# Reading the interface between a minibinder and a DUF4286 protein

The target is a DUF4286 family protein from Sphingobacteriaceae: MLLYNVTVIVNEAIEDAWLAWIKNEHIPEVMSAGAFVSQRLLKVLNSPNEGVTYCLQYIADSQNAINHYSLTFEQEHLAQHYQNFGQGVALFNTLMEFIDHQ

The starting binder is an 88-residue minibinder: MKIEAIGSGKLFEAAIRAMAQQLGMFSPENVEEAVEELRKLEGDEAEASVTLEPLDEDKGKFRVSATVKNEKVRKTMASAMKKLLKPQ

Predicted starting complex, target first:
Amino acid sequence: MLLYNVTVIVNEAIEDAWLAWIKNEHIPEVMSAGAFVSQRLLKVLNSPNEGVTYCLQYIADSQNAINHYSLTFEQEHLAQHYQNFGQGVALFNTLMEFIDHQ
Amino acid sequence: MKIEAIGSGKLFEAAIRAMAQQLGMFSPENVEEAVEELRKLEGDEAEASVTLEPLDEDKGKFRVSATVKNEKVRKTMASAMKKLLKPQ
């Protein structure tokens, strides 16, 4: 199983608006693309960094699902953050594999 | 791995620090040097997408690709990424 993680740093001034958009519009759209079997939205606690940090975690069953998502939807979906919130967001993504979990 | 930010170099700094803290991929010294370079960007100059691709098993080489709006931003981002990716 694979974890597609998007870490988003948001400006405090737009945090509430970003959260409403992420929960009600963005996450449903990402899930509707069909690549992911589950998702989690996490707030990073005690971050010493400027802004407020969140993790959008999407779980996929296969590398093929991730490859299709990356070719078809990923750029558009990542772009939506800055298209809607401009100077208020930064993000990075990583792809990880579950090696051991209980 | 892709890092994207629009407008503020401060958010790009935060993204790099968050990445280093969450993933443990970069030395603290390299992170601070990269952040110091990014502080040379003033105001809302940073509209950039930076991709880091590992090139081999030696862990010392990355392809750095960036989409940036001007030469000052490009030069600063390249310098920051070079500092971040120094061998440990």

The site centres on a target strand running from Val89 to Met96, with a helix bearing Tyr82 and several loops nearby. The binder's first helix sets Ala18, Met19 and Gln22 against target Phe92, while its first strand brings Ile6 to target Tyr82.

Every structure and binding outcome here is computed; none has been measured. Each mutant is built on the best design so far, called the baseline, and compared with it. All swaps are in the binder.

## The first helix, first strand and nearby loops

Q: What happens when loop residue glutamate 47 goes to isoleucine?

A: Predicted affinity is about the same, and the baseline stays. Glu47 has no lasting contact with the target, and Ile47 only grazes target Tyr82, probably too lightly for its hydrophobic surface to count.

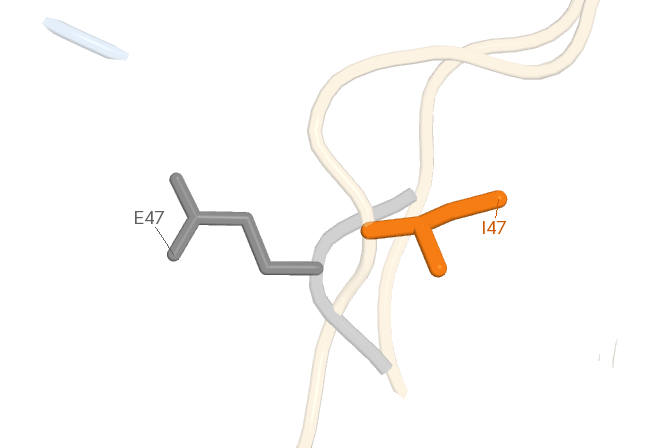
Glutamate 47 to isoleucine, with no target residue near enough to draw; close-ups show the old side chain in gray, the new one in orange and target residues in blue. The close-ups each come from a single predicted structure, whose polar contacts are dashed; only those that persist from model to model count as bonds in the text.

Q: What about leucine 11 to glutamine and glutamine 21 to methionine, both in the first helix?

A: This mutant is less likely to bind, by the model. Leu11 rests on target Gly88 and Val89, while Gln21 lies against target Pro48 and hydrogen-bonds to Asn49. The mutant cannot be placed reliably. Making a hydrophobic contact polar could be responsible, as could removing a hydrogen-bonding amide.

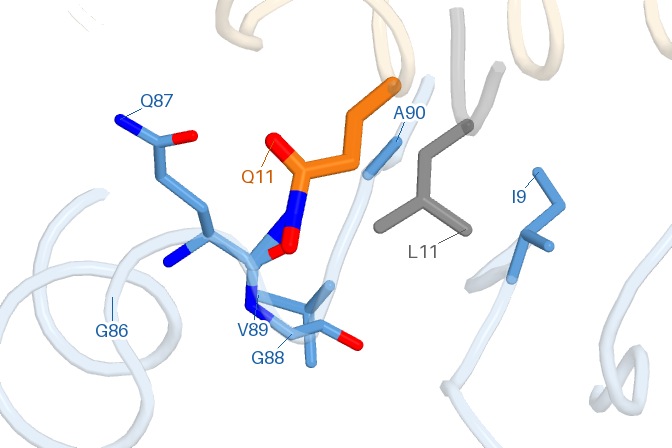
Leucine 11 to glutamine, with target Ile9 and the stretch from Gly86 to Ala90.

Q: How does isoleucine 3 to tyrosine, in the first strand, fare alongside aspartate 44 to arginine, in a loop?

A: Computed binding goes down. Ile3 brushes target Phe92 and Asp44 sits against target Gln87, but the mutant's position is uncertain. Either the bulkier ring or the reversed charge might be at fault.

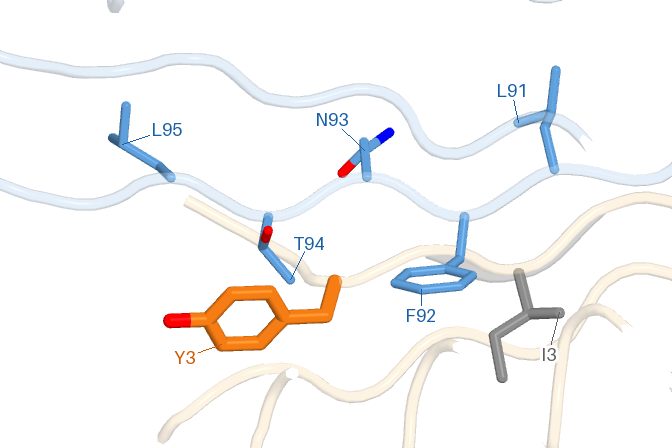
Isoleucine 3 to tyrosine, laid onto the baseline's pose beside target Leu91 through Leu95.

Q: And isoleucine 3 to alanine, with lysine 10 to proline in the first helix?

A: The pair scores below the baseline. Ile3 lightly meets target Phe92 and Lys10 lies on target Glu50; after the swaps, no dependable arrangement emerges. Alanine removes hydrophobic bulk and proline can disturb a helix, so both are suspects.

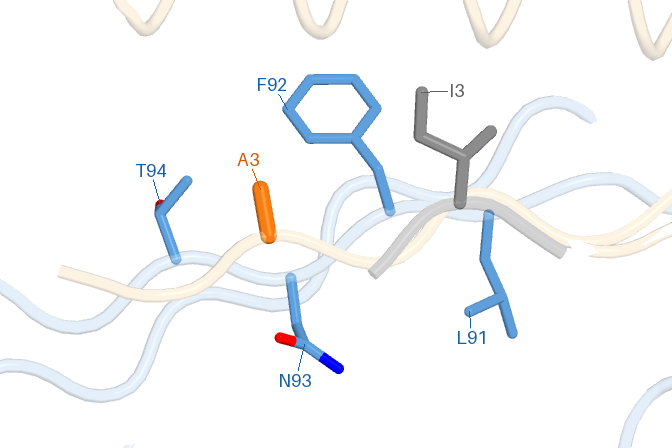
Isoleucine 3 to alanine, overlaid on the baseline's pose with target Leu91 through Thr94.

Q: Within the first helix, what follows from lysine 10 to histidine plus glutamine 22 to isoleucine?

A: Predicted affinity is lower, and the complex is too uncertain to read. Gln22 touches target Phe92 and makes a hydrogen bond to target Thr7 that isoleucine's side chain cannot supply. Histidine also offers target Glu50 less positive charge than lysine does. Either change may contribute.

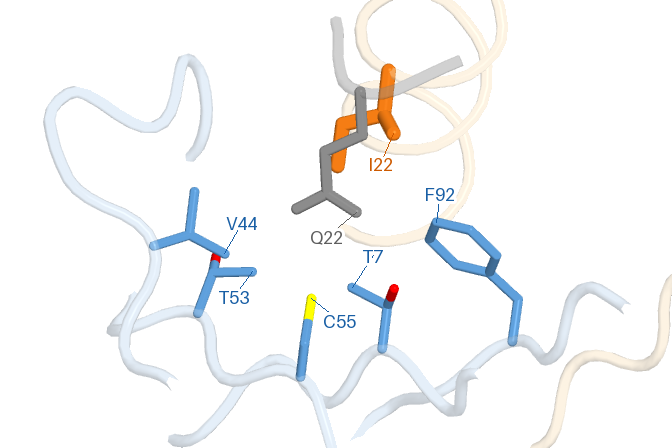
Glutamine 22 to isoleucine among target Thr7, Val44, Thr53, Cys55 and Phe92.

## Around target Tyr82 and the adjoining strand

Q: What do two loop swaps, serine 8 to alanine and glutamate 47 to isoleucine, do together?

A: Computed binding goes up, and both swaps enter the baseline. Neither old residue holds a steady contact. Now Ala8 grazes target Gln87, and Ile47 nestles against target Tyr82, Gly86 and Gln87. Elsewhere, binder Met1 reaches target Leu95, and binder Glu4 meets target Leu78 and hydrogen-bonds to Gln75, although binder Gln22 loses its bond to target Thr7.

Since Ile47 alone makes little difference, Ala8 matters here, perhaps by letting the binder settle with isoleucine against the aromatic ring. Whether Ala8 would help alone is untested.

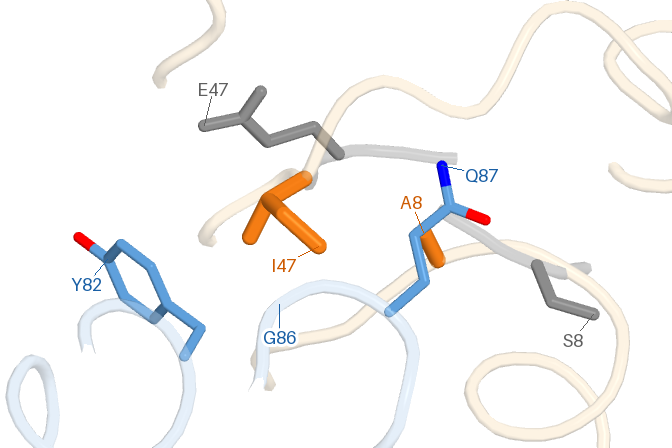
Glutamate 47 to isoleucine and serine 8 to alanine, with target Tyr82, Gly86 and Gln87.

Q: What comes of methionine 1 to phenylalanine, at the chain's tip, with isoleucine 47 to threonine?

A: By the model, this mutant is far less likely to bind. Met1 lies on target Thr94 and Leu95, and Ile47 on the target's Tyr82 patch; their replacements have no trustworthy placement. Smaller, more polar threonine may cover that patch poorly, or rigid phenylalanine may not fit where flexible methionine does.

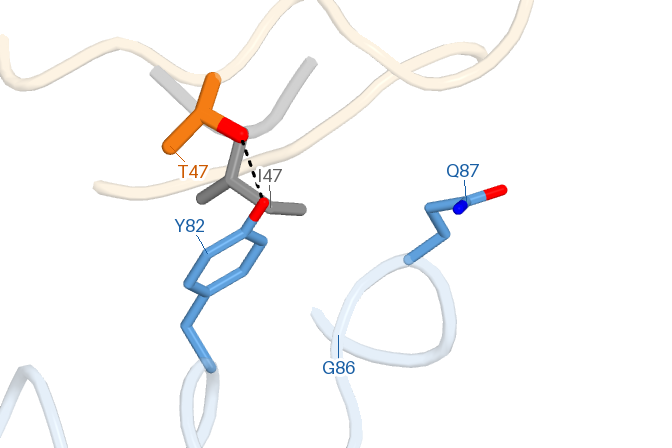
Isoleucine 47 to threonine beside target Tyr82, Gly86 and Gln87.

Q: How does the binder respond to alanine 15 to glycine, in the first helix?

A: Predicted affinity is far lower. Ala15 only skims target Ile9, Ala90, Leu91 and Phe92, yet without its methyl group the model finds no convincing complex. Glycine probably loosens the helix and may leave a gap between the partners. Light contacts need not mean a residue is dispensable.

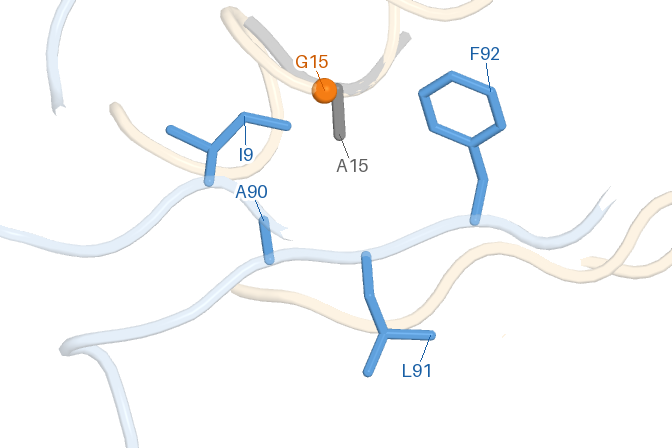
Alanine 15 to glycine, facing target Ile9, Ala90, Leu91 and Phe92.

## The paired strands

Q: What is the effect of glutamate 4 to asparagine, in the first strand?

A: The mutant scores above the baseline and replaces it. Glu4 already hydrogen-bonds to target Gln75, touches target Leu78 and pairs its backbone with target Asn93. Asn4 keeps all this and adds a side-chain hydrogen bond to Asn93. Its shorter, neutral amide can both donate and accept, which plausibly suits this spot. The backbone of binder Lys2 also gains a bond to target Asn93, and binder Met1 meets target Ile66.

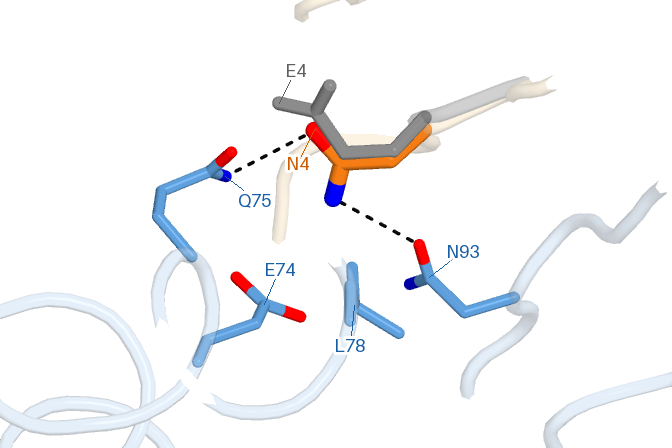
Glutamate 4 to asparagine, with target Glu74, Gln75, Leu78 and Asn93.

Q: What about isoleucine 6 to tyrosine in that strand, with alanine 18 to arginine in the first helix?

A: Computed binding goes down. Tyr6 keeps Ile6's contacts with target Tyr82 and Leu91, including the backbone pairing, but trades Leu78 for Val89 and bonds to the Gly86 backbone. Arg18 stays on target Phe92 and adds contact with Thr53 and hydrogen bonds to Ser47 and Asn49.

Meanwhile, binder Ile47 leaves target Tyr82, and binder Glu45 loses a backbone bond to target Gln87. These losses, or the cost of burying polar groups, may outweigh the gains.

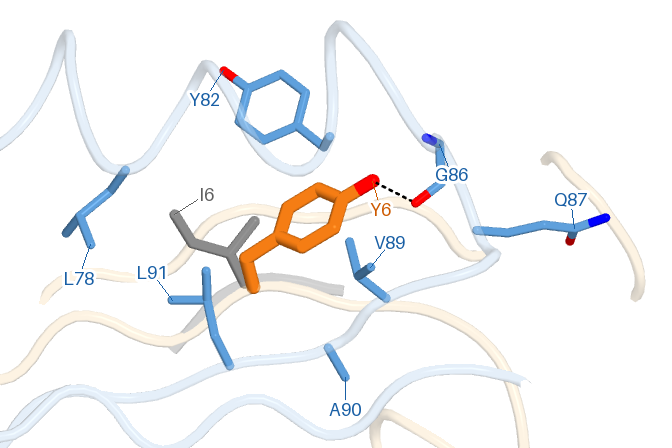
Isoleucine 6 to tyrosine amid target residues including Leu78, Tyr82, Gly86, Val89 and Leu91.

Q: How do alanine 5 to isoleucine, in the first strand, and alanine 66 to valine, in the third, fare?

A: Predicted affinity is higher, and both swaps are carried forward. Ala5 merely brushes target Leu91 and Phe92, whereas Ile5 sits against Phe92. Binder residue 66 has no steady target contact in either form, and binder Ile47 gives up target Gln87. Both new residues are beta-branched and suit strands, so the gain could reflect better packing, a firmer binder sheet or both.

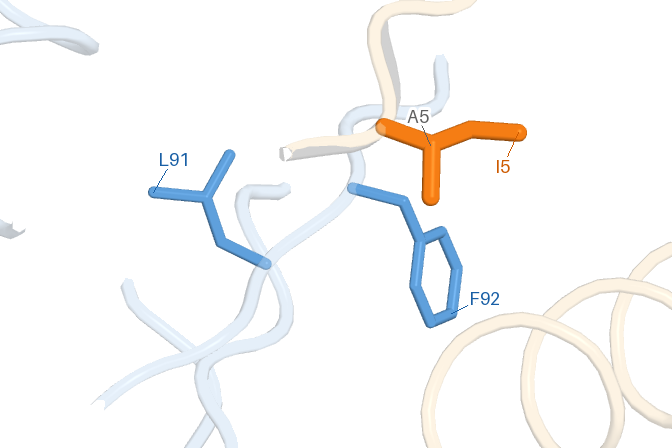
Alanine 5 to isoleucine next to target Leu91 and Phe92.

Q: What happens with lysine 2 to arginine, just ahead of the first strand?

A: It scores about level with the baseline and is not kept. Arg2 retains the backbone bond to target Asn93 and adds a salt bridge to target Glu74. Water competes for such charges, which may explain why the bridge brings no clear benefit.

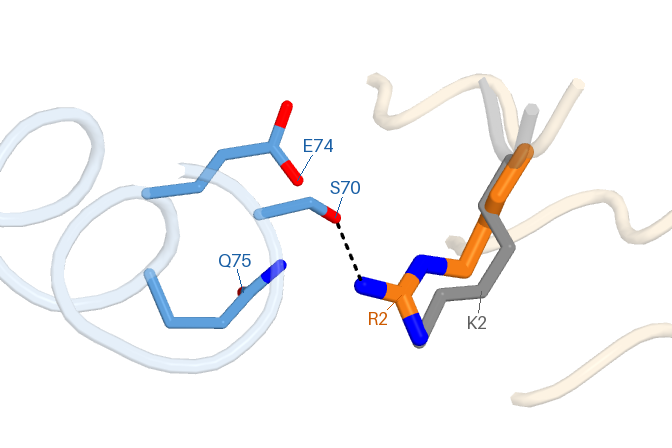
Lysine 2 to arginine, with target Ser70, Glu74 and Gln75.

Q: What if lysine 2 to arginine comes with isoleucine 3 to proline?

A: Computed binding goes down sharply. Residue 2 loses its backbone bond and only grazes target Gln75 and Asn93, while Pro3, like Ile3, just brushes Asn93. Binder Leu11 also leaves target Glu50, and binder Gln22 no longer packs against target Thr94. Because Arg2 alone is tolerated, proline is the likely cause: its constrained backbone lacks an amide hydrogen and could distort the strand.

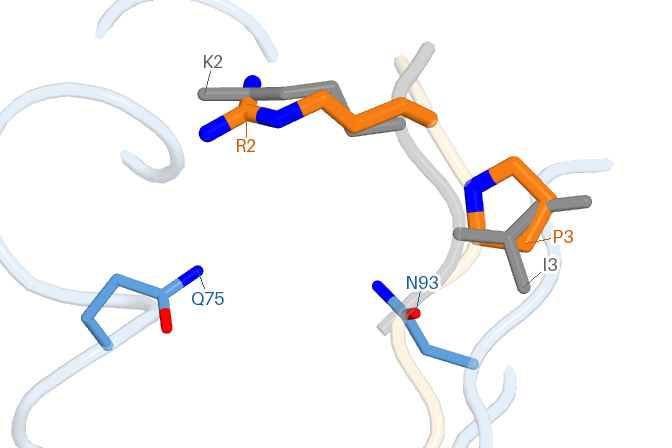
Lysine 2 to arginine and isoleucine 3 to proline, near target Gln75 and Asn93.

Q: And lysine 2 to arginine with lysine 75 to glutamate, in the third helix?

A: Predicted affinity hardly moves, so the baseline stands. Arg2 keeps the backbone bond to target Asn93, this time without a salt bridge. Neither Lys75 nor Glu75 on the binder steadily engages the target, consistent with the charge reversal mattering little.

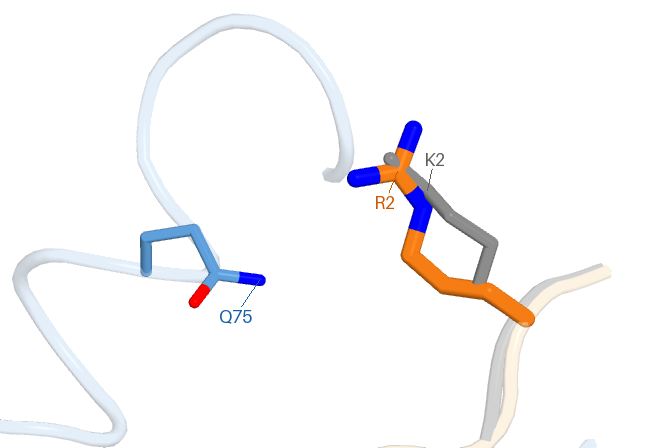
Lysine 2 to arginine beside target Gln75.

## The helix face over target Phe92

Q: What do lysine 10 to tyrosine and alanine 18 to histidine do in the first helix?

A: The model finds this mutant less likely to bind. Tyr10 stays on target Glu50 and bonds to Asn11. His18 keeps target Phe92, reaches Ile9 and hydrogen-bonds to Ser47, Asn49 and Thr53. Binder Ala14, Gln21 and Ile47 gain contacts too, though binder Leu11 loses target Glu50. This richer set of contacts does not explain the decline.

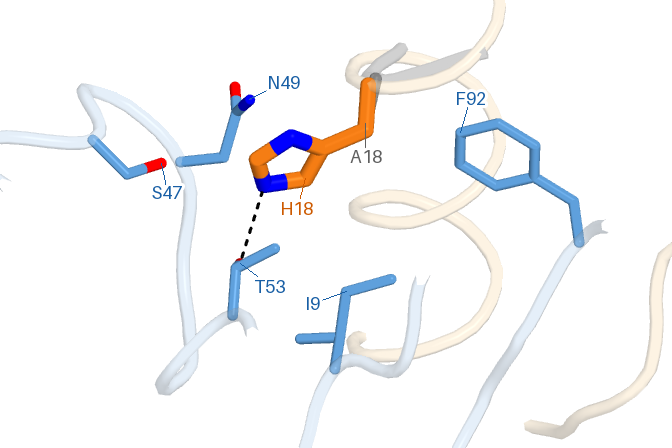
Alanine 18 to histidine among target Ile9, Ser47, Asn49, Thr53 and Phe92.

Q: Further along that helix, what about glutamine 22 to arginine and leucine 23 to alanine?

A: The mutant scores below the baseline. Arg22 still lies on target Phe92 and Thr94 but lacks Gln22's hydrogen bond to Thr94, and Ala23 loses leucine's contact with that same threonine. Binder Ala8 and Ile47 gain target Gln87, while binder Leu11 loses target Glu50. A poorer fit around Thr94 is a plausible cause, and either swap could contribute.

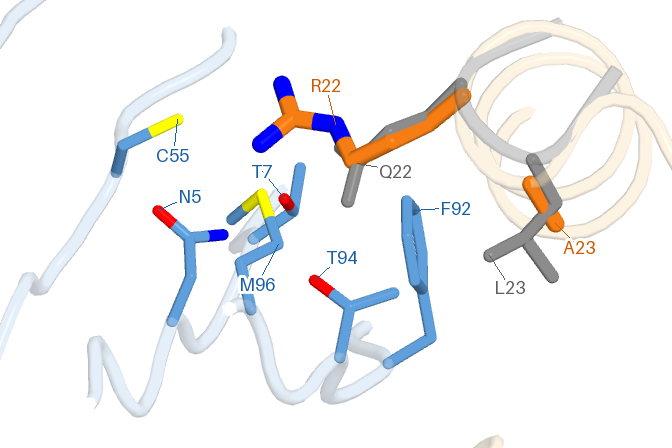
Glutamine 22 to arginine and leucine 23 to alanine, with target residues including Thr7, Phe92, Thr94 and Met96.

Q: How does methionine 19 to phenylalanine, in the same helix, fare with loop swap lysine 86 to arginine?

A: Computed binding is essentially unchanged, and neither swap is adopted. Phe19 rests on target Phe92 as Met19 does, and binder residue 86 has no steady contact either way. Binder Ala14 gains target Glu50 while binder Leu23 loses target Thr94, possibly an even trade.

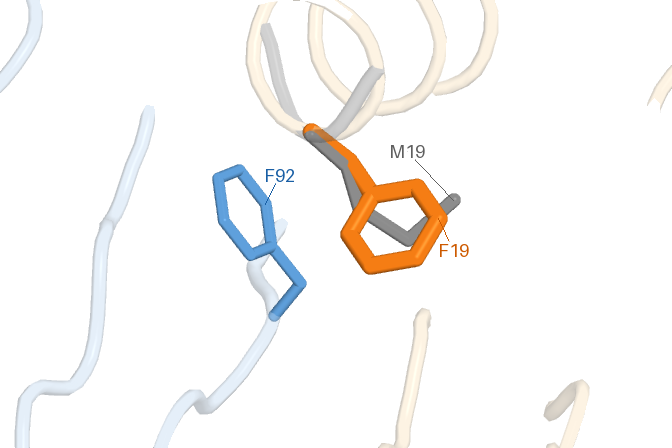
Methionine 19 to phenylalanine beside target Phe92.

## The whole interface

The best design carries glutamate 4 to asparagine, alanine 5 to isoleucine, serine 8 to alanine, glutamate 47 to isoleucine and alanine 66 to valine. It scores far above the start, and its interface is confidently predicted.

Its sequence is: MKINIIGAGKLFEAAIRAMAQQLGMFSPENVEEAVEELRKLEGDEAIASVTLEPLDEDKGKFRVSVTVKNEKVRKTMASAMKKLLKPQ

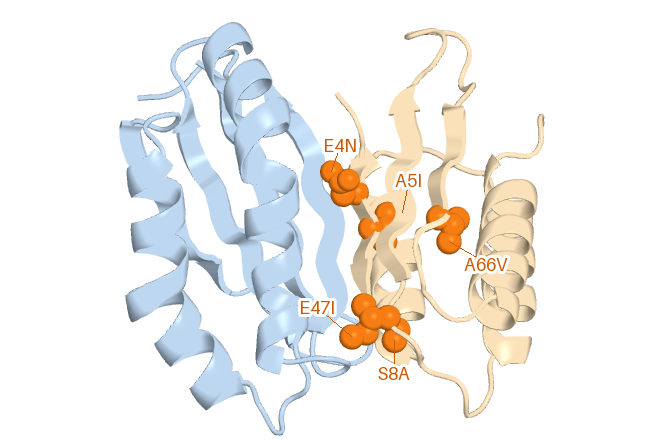
The final complex, with the target in pale blue, the binder in pale orange and side chains that differ from the start as orange spheres.

For this target, the predictions favor a binder strand whose backbone pairs with target Leu91 and Asn93. Along it, they favor a short amide at position 4 to bond with target Gln75 and Asn93. The best design adds branched hydrophobic residues at 5, against target Phe92, and at 6, against target Leu78 and Tyr82, though Ile5 shares its credit with Val66. Hydrophobic Ile47 covers target Tyr82, but its swap is part of a gain only alongside Ala8.

On the binder's helix, the favored pattern is alanine at 15 and 18, leucine at 11 and 23, and methionine or phenylalanine at 19. Lys10 lies against target Glu50, and Gln22 bonds to target Thr94. Apart from position 15, these helix preferences rest on paired swaps.

The predictions argue most clearly against glycine at 15 and proline at 3. They also suggest caution with large polar residues at 18 and with combining Phe1 and Thr47. Extra hydrogen bonds or salt bridges do not by themselves ensure higher predicted affinity, so the safer course is to preserve the strand pairing and the close fit around target Phe92 and Tyr82.